Mutating a nanobody against YoeB

The target was the putative mRNA interferase YoeB: MSQKTKLQNKKAATENAQVSFTTIGWEDFEHWRASDTKIHAEICRLIGECMRTPFEGLGKPEPLKGDLSGYWSRRITKEHRFVYYFSAGMLTVIACRYHY

The starting nanobody was: QVQLQESGGGLVQPGGSLRLSCAASGSIFSKNLMGWYRQTPGNQRELVATIDSDGLTFYADSLKGRFTISRENAENTVYLQMNSLKPEDTAIYYCKYFVRLRGGKTASYWGQGTQVTVSS

A model of the two together, with the target as the first chain:
Amino acid sequence: MSQKTKLQNKKAATENAQVSFTTIGWEDFEHWRASDTKIHAEICRLIGECMRTPFEGLGKPEPLKGDLSGYWSRRITKEHRFVYYFSAGMLTVIACRYHY
Amino acid sequence: QVQLQESGGGLVQPGGSLRLSCAASGSIFSKNLMGWYRQTPGNQRELVATIDSDGLTFYADSLKGRFTISRENAENTVYLQMNSLKPEDTAIYYCKYFVRLRGGKTASYWGQGTQVTVSS
Repeated sequence: MSQKTKLQNKKAATENAQVSFTTIGWEDFEHWRASDTKIHAEICRLIGECMRTPFEGLGKPEPLKGDLSGYWSRRITKEHRFVYYFSAGMLTVIACRYHY
Repeated sequence: QVQLQESGGGLVQPGGSLRLSCAASGSIFSKNLMGWYRQTPGNQRELVATIDSDGLTFYADSLKGRFTISRENAENTVYLQMNSLKPEDTAIYYCKYFVRLRGGKTASYWGQGTQVTVSS
């Protein structure tokens, strides 16, 4: 495998990290897409931020405790939170409407 | 309320396999996220794998390739197939059921746990 091919594979793997939505997360995302373009855009910004730096950056990311242990949260607005899980280059959007 | 019953734990030799089951009953939600966590003494529960009501799965990095989560929606049951078990997999395995309640709040329900012990 050539050095150029190895570099290209590394870049593609990094750039092709996946984003998935649970059923709850997708319903929330669709809700915002239809009802509030500013909130929808902010969620898209948070998704991008998570892919770059899953546990730091925009929205004051914090690990959740108690019944939500294992998930992380970022702030969308005062009333709404972006609840997610990140592992193995994959972002899972658990929910992105309401506060837990 | 949702009740969860885990089964399938036990003692197994390194390299062996176990299949955990978790049956949910009570006030079942059609849109839910179920999963497995594990815990060793003195540590917080660690995510192992999740599967949502549409079959979308996710795994912790350290377990990729050895464990498979699946679900039977008609039975409200999830399974964790654990292969190539190592002593480090020894833990109590907990089933978790995650939903959105009326009014927008989220809730998690936990099973009582099932012990998995991997020892030579």

The site spanned target helix residues Thr23, Ile24, Glu27 and Asp28, a strand surface including Ser20, Tyr85, Thr92 and Ile94, and loops around Asp67 and Tyr98. Nanobody positions are numbered sequentially, not by an antibody scheme. Every structure and outcome here was computed, and nothing was measured in a laboratory. The working design, meaning the best so far, was the parent and comparison for each variant.

1. It seems that L56F/Y59L, placed in the working design, was unfavorable to predicted binding. In CDR2, Leu56 had rested against target Ser20 and Phe21, whereas the bulkier phenylalanine only grazed Phe21. Leu59 gave up tyrosine's faint contact with target Ser87, and binder Asp61 lost a backbone hydrogen bond there.

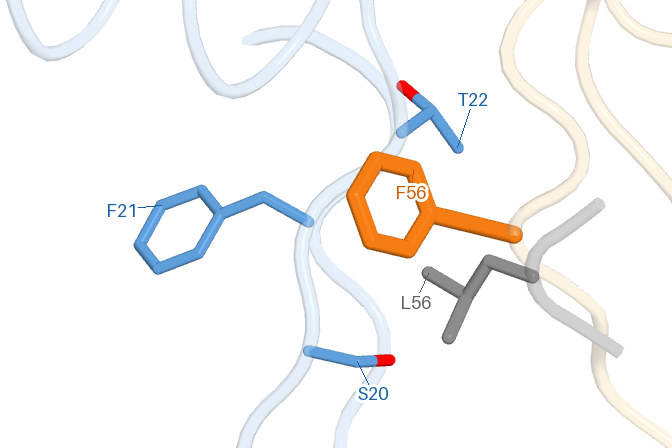
L56F near target Ser20, Phe21 and Thr22, with the old side chain gray, the new one orange and target residues blue. Each close-up shows one of several predicted models, with close polar atoms joined by dashes; the text follows the consensus of the predictions, so the two can differ.

2. With D52E/G104N, predicted binding weakened sharply. CDR2's Asp52 had lain against target Thr22 and hydrogen-bonded to Thr23, while CDR3's Gly104 merely brushed target Tyr98. The variant could not be placed reliably, but glutamate may have been too long for those close bonds.

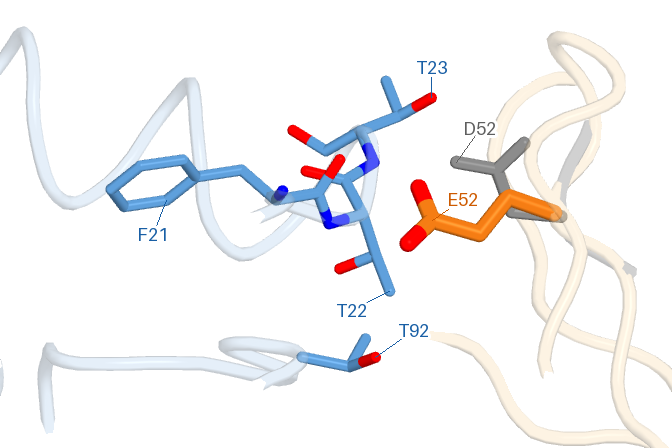
D52E overlaid on the earlier pose, near target Phe21, Thr22, Thr23 and Thr92.

3. By the model's reckoning, the F58N/V99A variant was a much stronger binder than the working design. CDR2's Phe58 had packed against target Met90 and Thr92. Asparagine met Tyr85 and Thr92 instead and hydrogen-bonded to the threonine, plausibly satisfying a hydroxyl that a phenyl ring could only cover. CDR3's position 99 stayed marginal to target Ile24. Both mutations were carried forward.

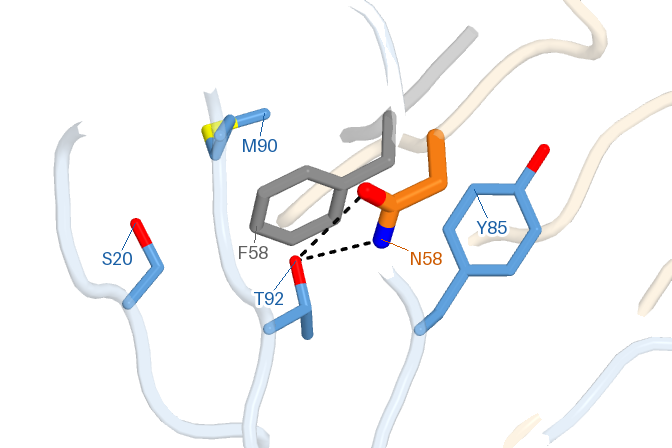
F58N among target Ser20, Tyr85, Met90 and Thr92.

4. The D54S/L56R variant's modelled engagement with the target faded steeply. Ser54 preserved aspartate's hydrogen bond to target Thr23, although binder Ser53 lost its own. Arg56 traded leucine's packing on target Ser20 and Thr22 for contact with Phe21, including a bond to its backbone. The long, charged side chain was the likelier liability.

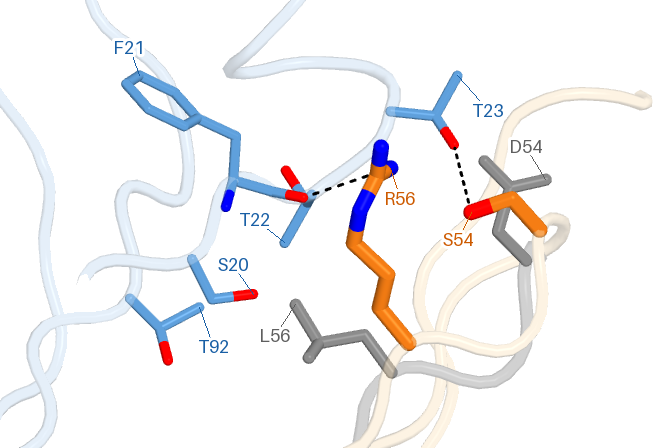
L56R and D54S near target Ser20, Phe21, Thr22, Thr23 and Thr92.

5. In the K31S/T106L variant, predicted recognition of the target was greatly improved. In CDR1, lysine's salt bridge to target Glu27 became a hydrogen bond from serine. In CDR3, Thr106 had made no lasting contact, but leucine reached target Ala95 and Tyr100. A compact hydrogen-bond donor, new hydrophobic packing or both could explain the gain. The pair joined the working design.

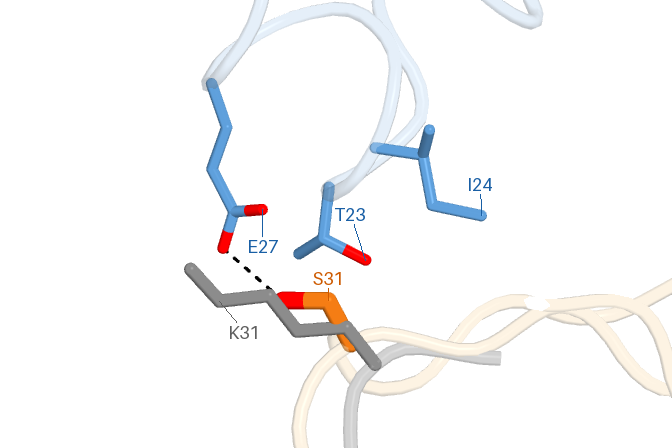
K31S beside target Thr23, Ile24 and Glu27.

6. N32P/L56M, placed in the working design, seemed highly unfavorable to predicted binding. Proline in CDR1 dropped asparagine's light contact with target Thr23 and Ile24, and may have constrained the loop. The pose shifted, taking Met56 to target Lys10 and Thr14, and binder Ser31 lost its bond to target Glu27.

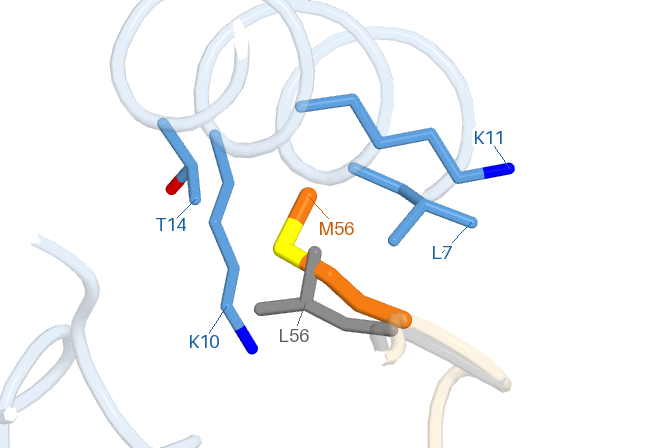
L56M near target Leu7, Lys10, Lys11 and Thr14, with the old binder overlaid on the new pose.

7. With N32G/S108E, computed binding fell markedly. No trustworthy pose emerged. CDR3's Ser108 had sat against target Asp67, so glutamate probably brought like charges together. Replacing Asn32, which only skimmed the target, might also have disturbed CDR1's shape.

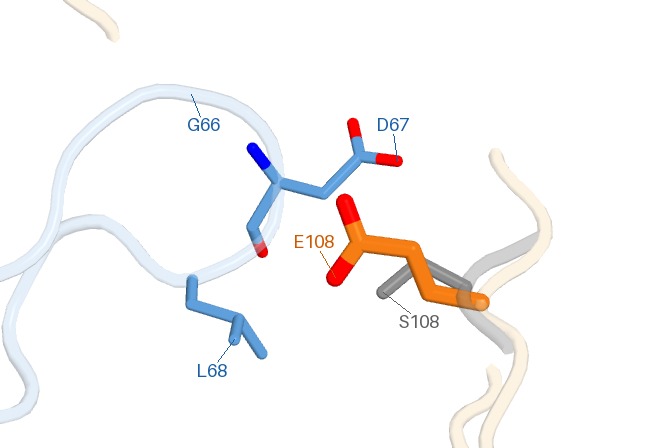
S108E overlaid on the earlier pose, near target Gly66, Asp67 and Leu68.

8. By the model's reckoning, the F29S/D54G variant was about as good a binder as the working design. Neither residue at CDR1 position 29 held on to the target. Gly54 kept only a trace of aspartate's packing against target Thr23, suggesting that this side chain was dispensable. The mutations were not adopted.

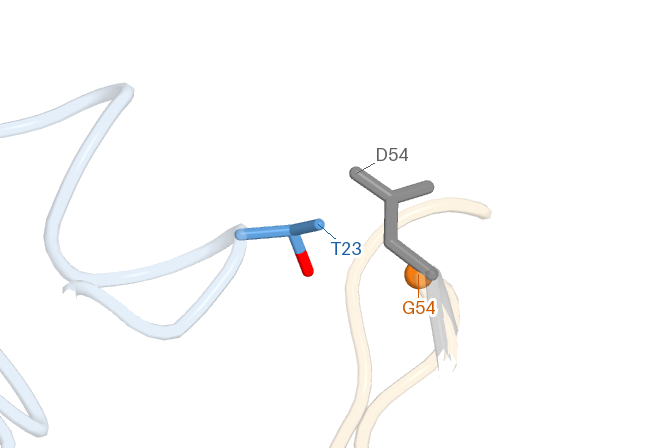
D54G beside target Thr23.

9. The S31I/R100K variant's predicted engagement dropped steeply. Its pose was too uncertain to interpret. Isoleucine could not replace Ser31's hydrogen bond to target Glu27. CDR3's Arg100 had formed a salt bridge with target Asp28 and bonded to the Arg97 backbone, an arrangement that lysine might not reproduce despite its matching charge.

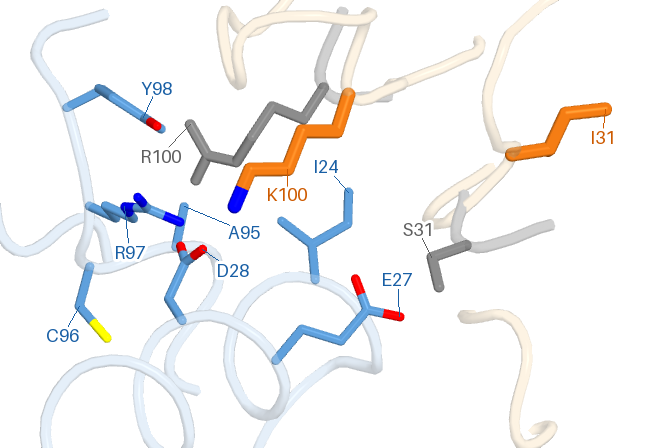
R100K and S31I overlaid on the earlier pose, near target Ile24, Glu27, Asp28, Arg97 and Tyr98.

10. In the Y59T/S108G variant, modelled recognition was poorer than in the working design. Tyr59's backbone had hydrogen-bonded to target Tyr85, which threonine scarcely reached, so the aromatic side chain may have helped position that backbone. Gly108 also surrendered most of serine's contact with target Asp67.

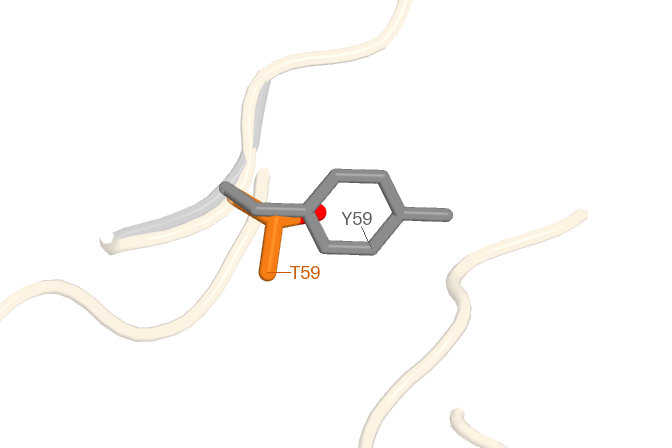
Y59T, with no target residue close enough to be drawn.

11. It seems that S53H/G103F, added to the working design, was unfavorable to predicted binding. Histidine lost the hydrogen bond from CDR2's Ser53 to target Thr23, and new bonds there from binder Asp52 and Asp54 apparently did not compensate. CDR3's Gly103 had brushed target Tyr98, but phenylalanine found no stable partner.

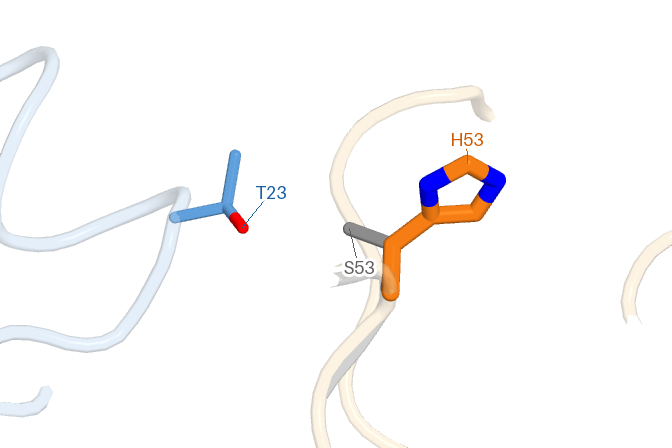
S53H beside target Thr23, with the old binder overlaid on the new pose.

12. With N58I/R100F, computed binding weakened. Ile58 kept the packing on target Tyr85 and Thr92 but not the hydrogen bond. Binder Phe100 settled among target Ile24, Leu68, Ile94, Ala95 and Tyr100, abandoning arginine's links to Asp28 and Arg97. Broad hydrophobic contact apparently did not repay the lost polar interactions.

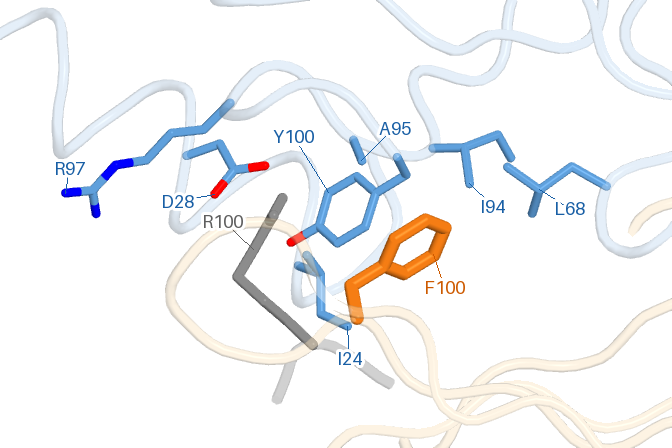
R100F among target Ile24, Asp28, Leu68, Ile94, Ala95, Arg97 and Tyr100.

13. By the model's reckoning, the S53I/A99P variant was a weaker binder than the working design. Ile53 leaned on target Thr23 without serine's hydrogen bond, again suggesting that a small hydroxyl suited this spot. Pro99, like alanine, hardly met target Ile24, though it may have altered CDR3's shape.

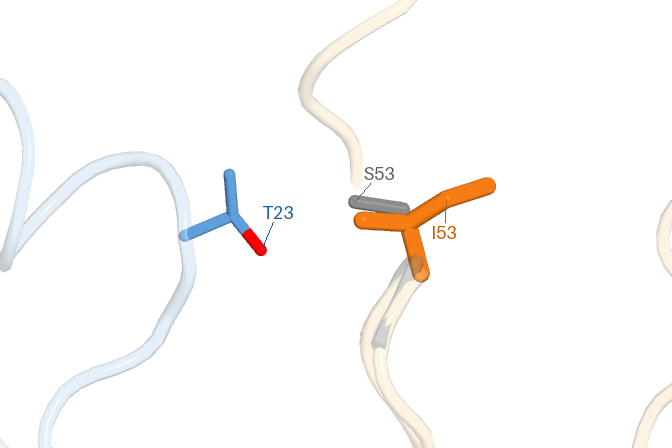
S53I beside target Thr23.

14. The F98L/K105R variant's engagement with the target likely intensified, according to the prediction. In CDR3, Phe98 had packed on target Ile24, Leu68 and Ile94, while leucine retained only Leu68. Arg105 just reached target His99, where lysine had made no persistent contact. These contacts did not explain the gain. Both mutations entered the working design.

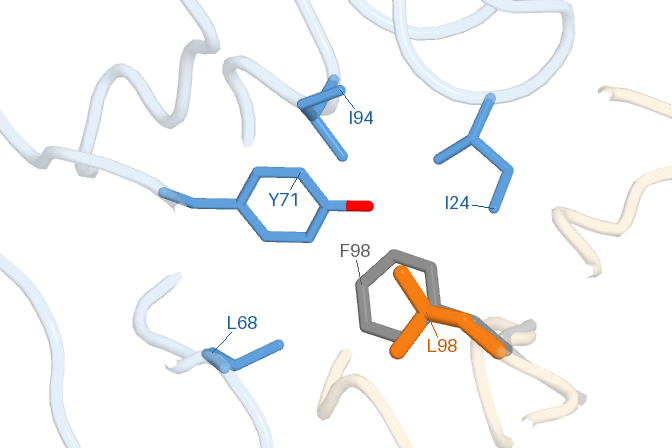
F98L among target Ile24, Leu68, Tyr71 and Ile94.

15. In the D52K/K96N variant, predicted recognition was far poorer. Lys52 stayed against target Thr22 but bonded to the backbone of Phe21 instead of Thr23. In CDR3, Asn96 lost lysine's hydrogen bond to the target Asp67 backbone. Position 52 again appeared to suit a short side chain, although either mutation could have been responsible.

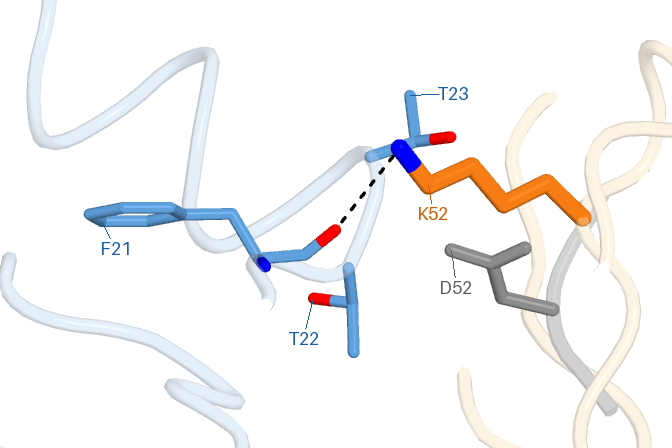
D52K near target Phe21, Thr22 and Thr23.

16. L33I/L56V, placed in the working design, seemed inconsequential for predicted binding. In CDR1, Ile33 kept leucine's contact with target Thr22 but not Ile94, and Val56 only grazed target Ser20, Phe21 and Thr92. New contacts elsewhere, including binder Leu106 against target Leu68, may have offset the looser packing. The working design was unchanged.

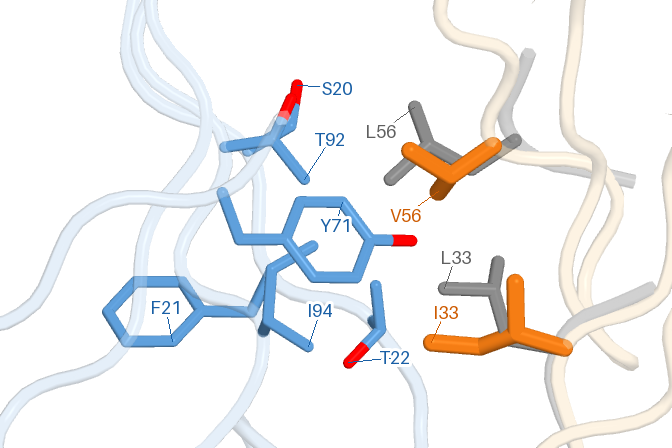
L33I and L56V near target Ser20, Phe21, Thr22, Tyr71, Thr92 and Ile94.

17. With S31I/L56G, modelled binding weakened greatly. Ile31 packed on target Thr23 and Ile24 but forfeited the hydrogen bond to Glu27. Gly56 had no side chain to cover target Ser20 and Thr22, and binder Asn58 lost its packing on target Thr92. Both mutations removed an interaction, so neither could be blamed alone.

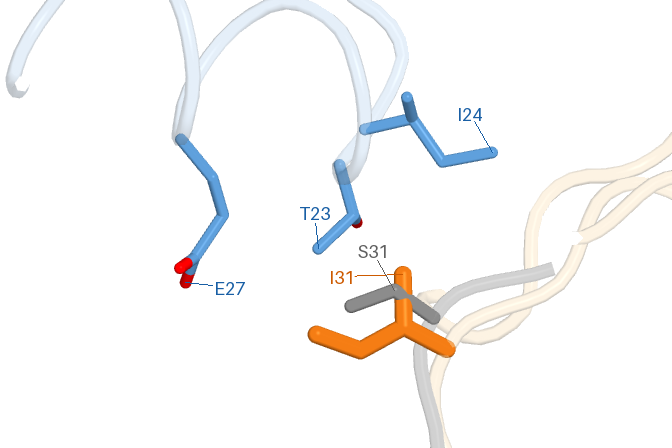
S31I beside target Thr23, Ile24 and Glu27.

The best design overall was design 14, carrying K31S/F58N/F98L/V99A/K105R/T106L. It had a confidently modelled interface and was predicted to bind far better than the starting nanobody: QVQLQESGGGLVQPGGSLRLSCAASGSIFSSNLMGWYRQTPGNQRELVATIDSDGLTNYADSLKGRFTISRENAENTVYLQMNSLKPEDTAIYYCKYLARLRGGRLASYWGQGTQVTVSS

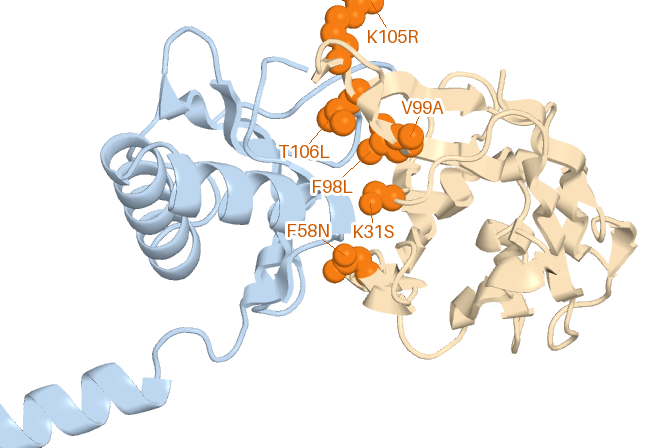
The final complex, with the target pale blue, the binder pale orange and side chains that differ from the start as orange spheres.

Because mutations came in pairs, preferences at single positions remain inferences. The predictions favored compact polar binder residues along the target's helix and strands: Ser31 for Glu27, Asp52 and Ser53 for Thr23, and Asn58 for Thr92. In CDR3 they favored Arg100 against target Asp28 and the Arg97 backbone, with Lys96 and a small, neutral Ser108 beside target Asp67. Binder Tyr59 and Asp61 supplied hydrogen bonds along target Tyr85, Ser87 and Ala88.

For packing, the predictions favored modest branched side chains on the binder: leucine or isoleucine at 33 over target Thr22, leucine or valine at 56 near target Ser20, and Leu98 against target Leu68. Leu106 arrived with a large gain, though it was not among the final interface's main contacts. The changes to avoid were longer side chains at 52, aromatic, long or absent ones at 56, proline or glycine at 32, an acid facing target Asp67, and hydrophobic replacements for the hydrogen-bonding residues at 31, 53, 58 and 100.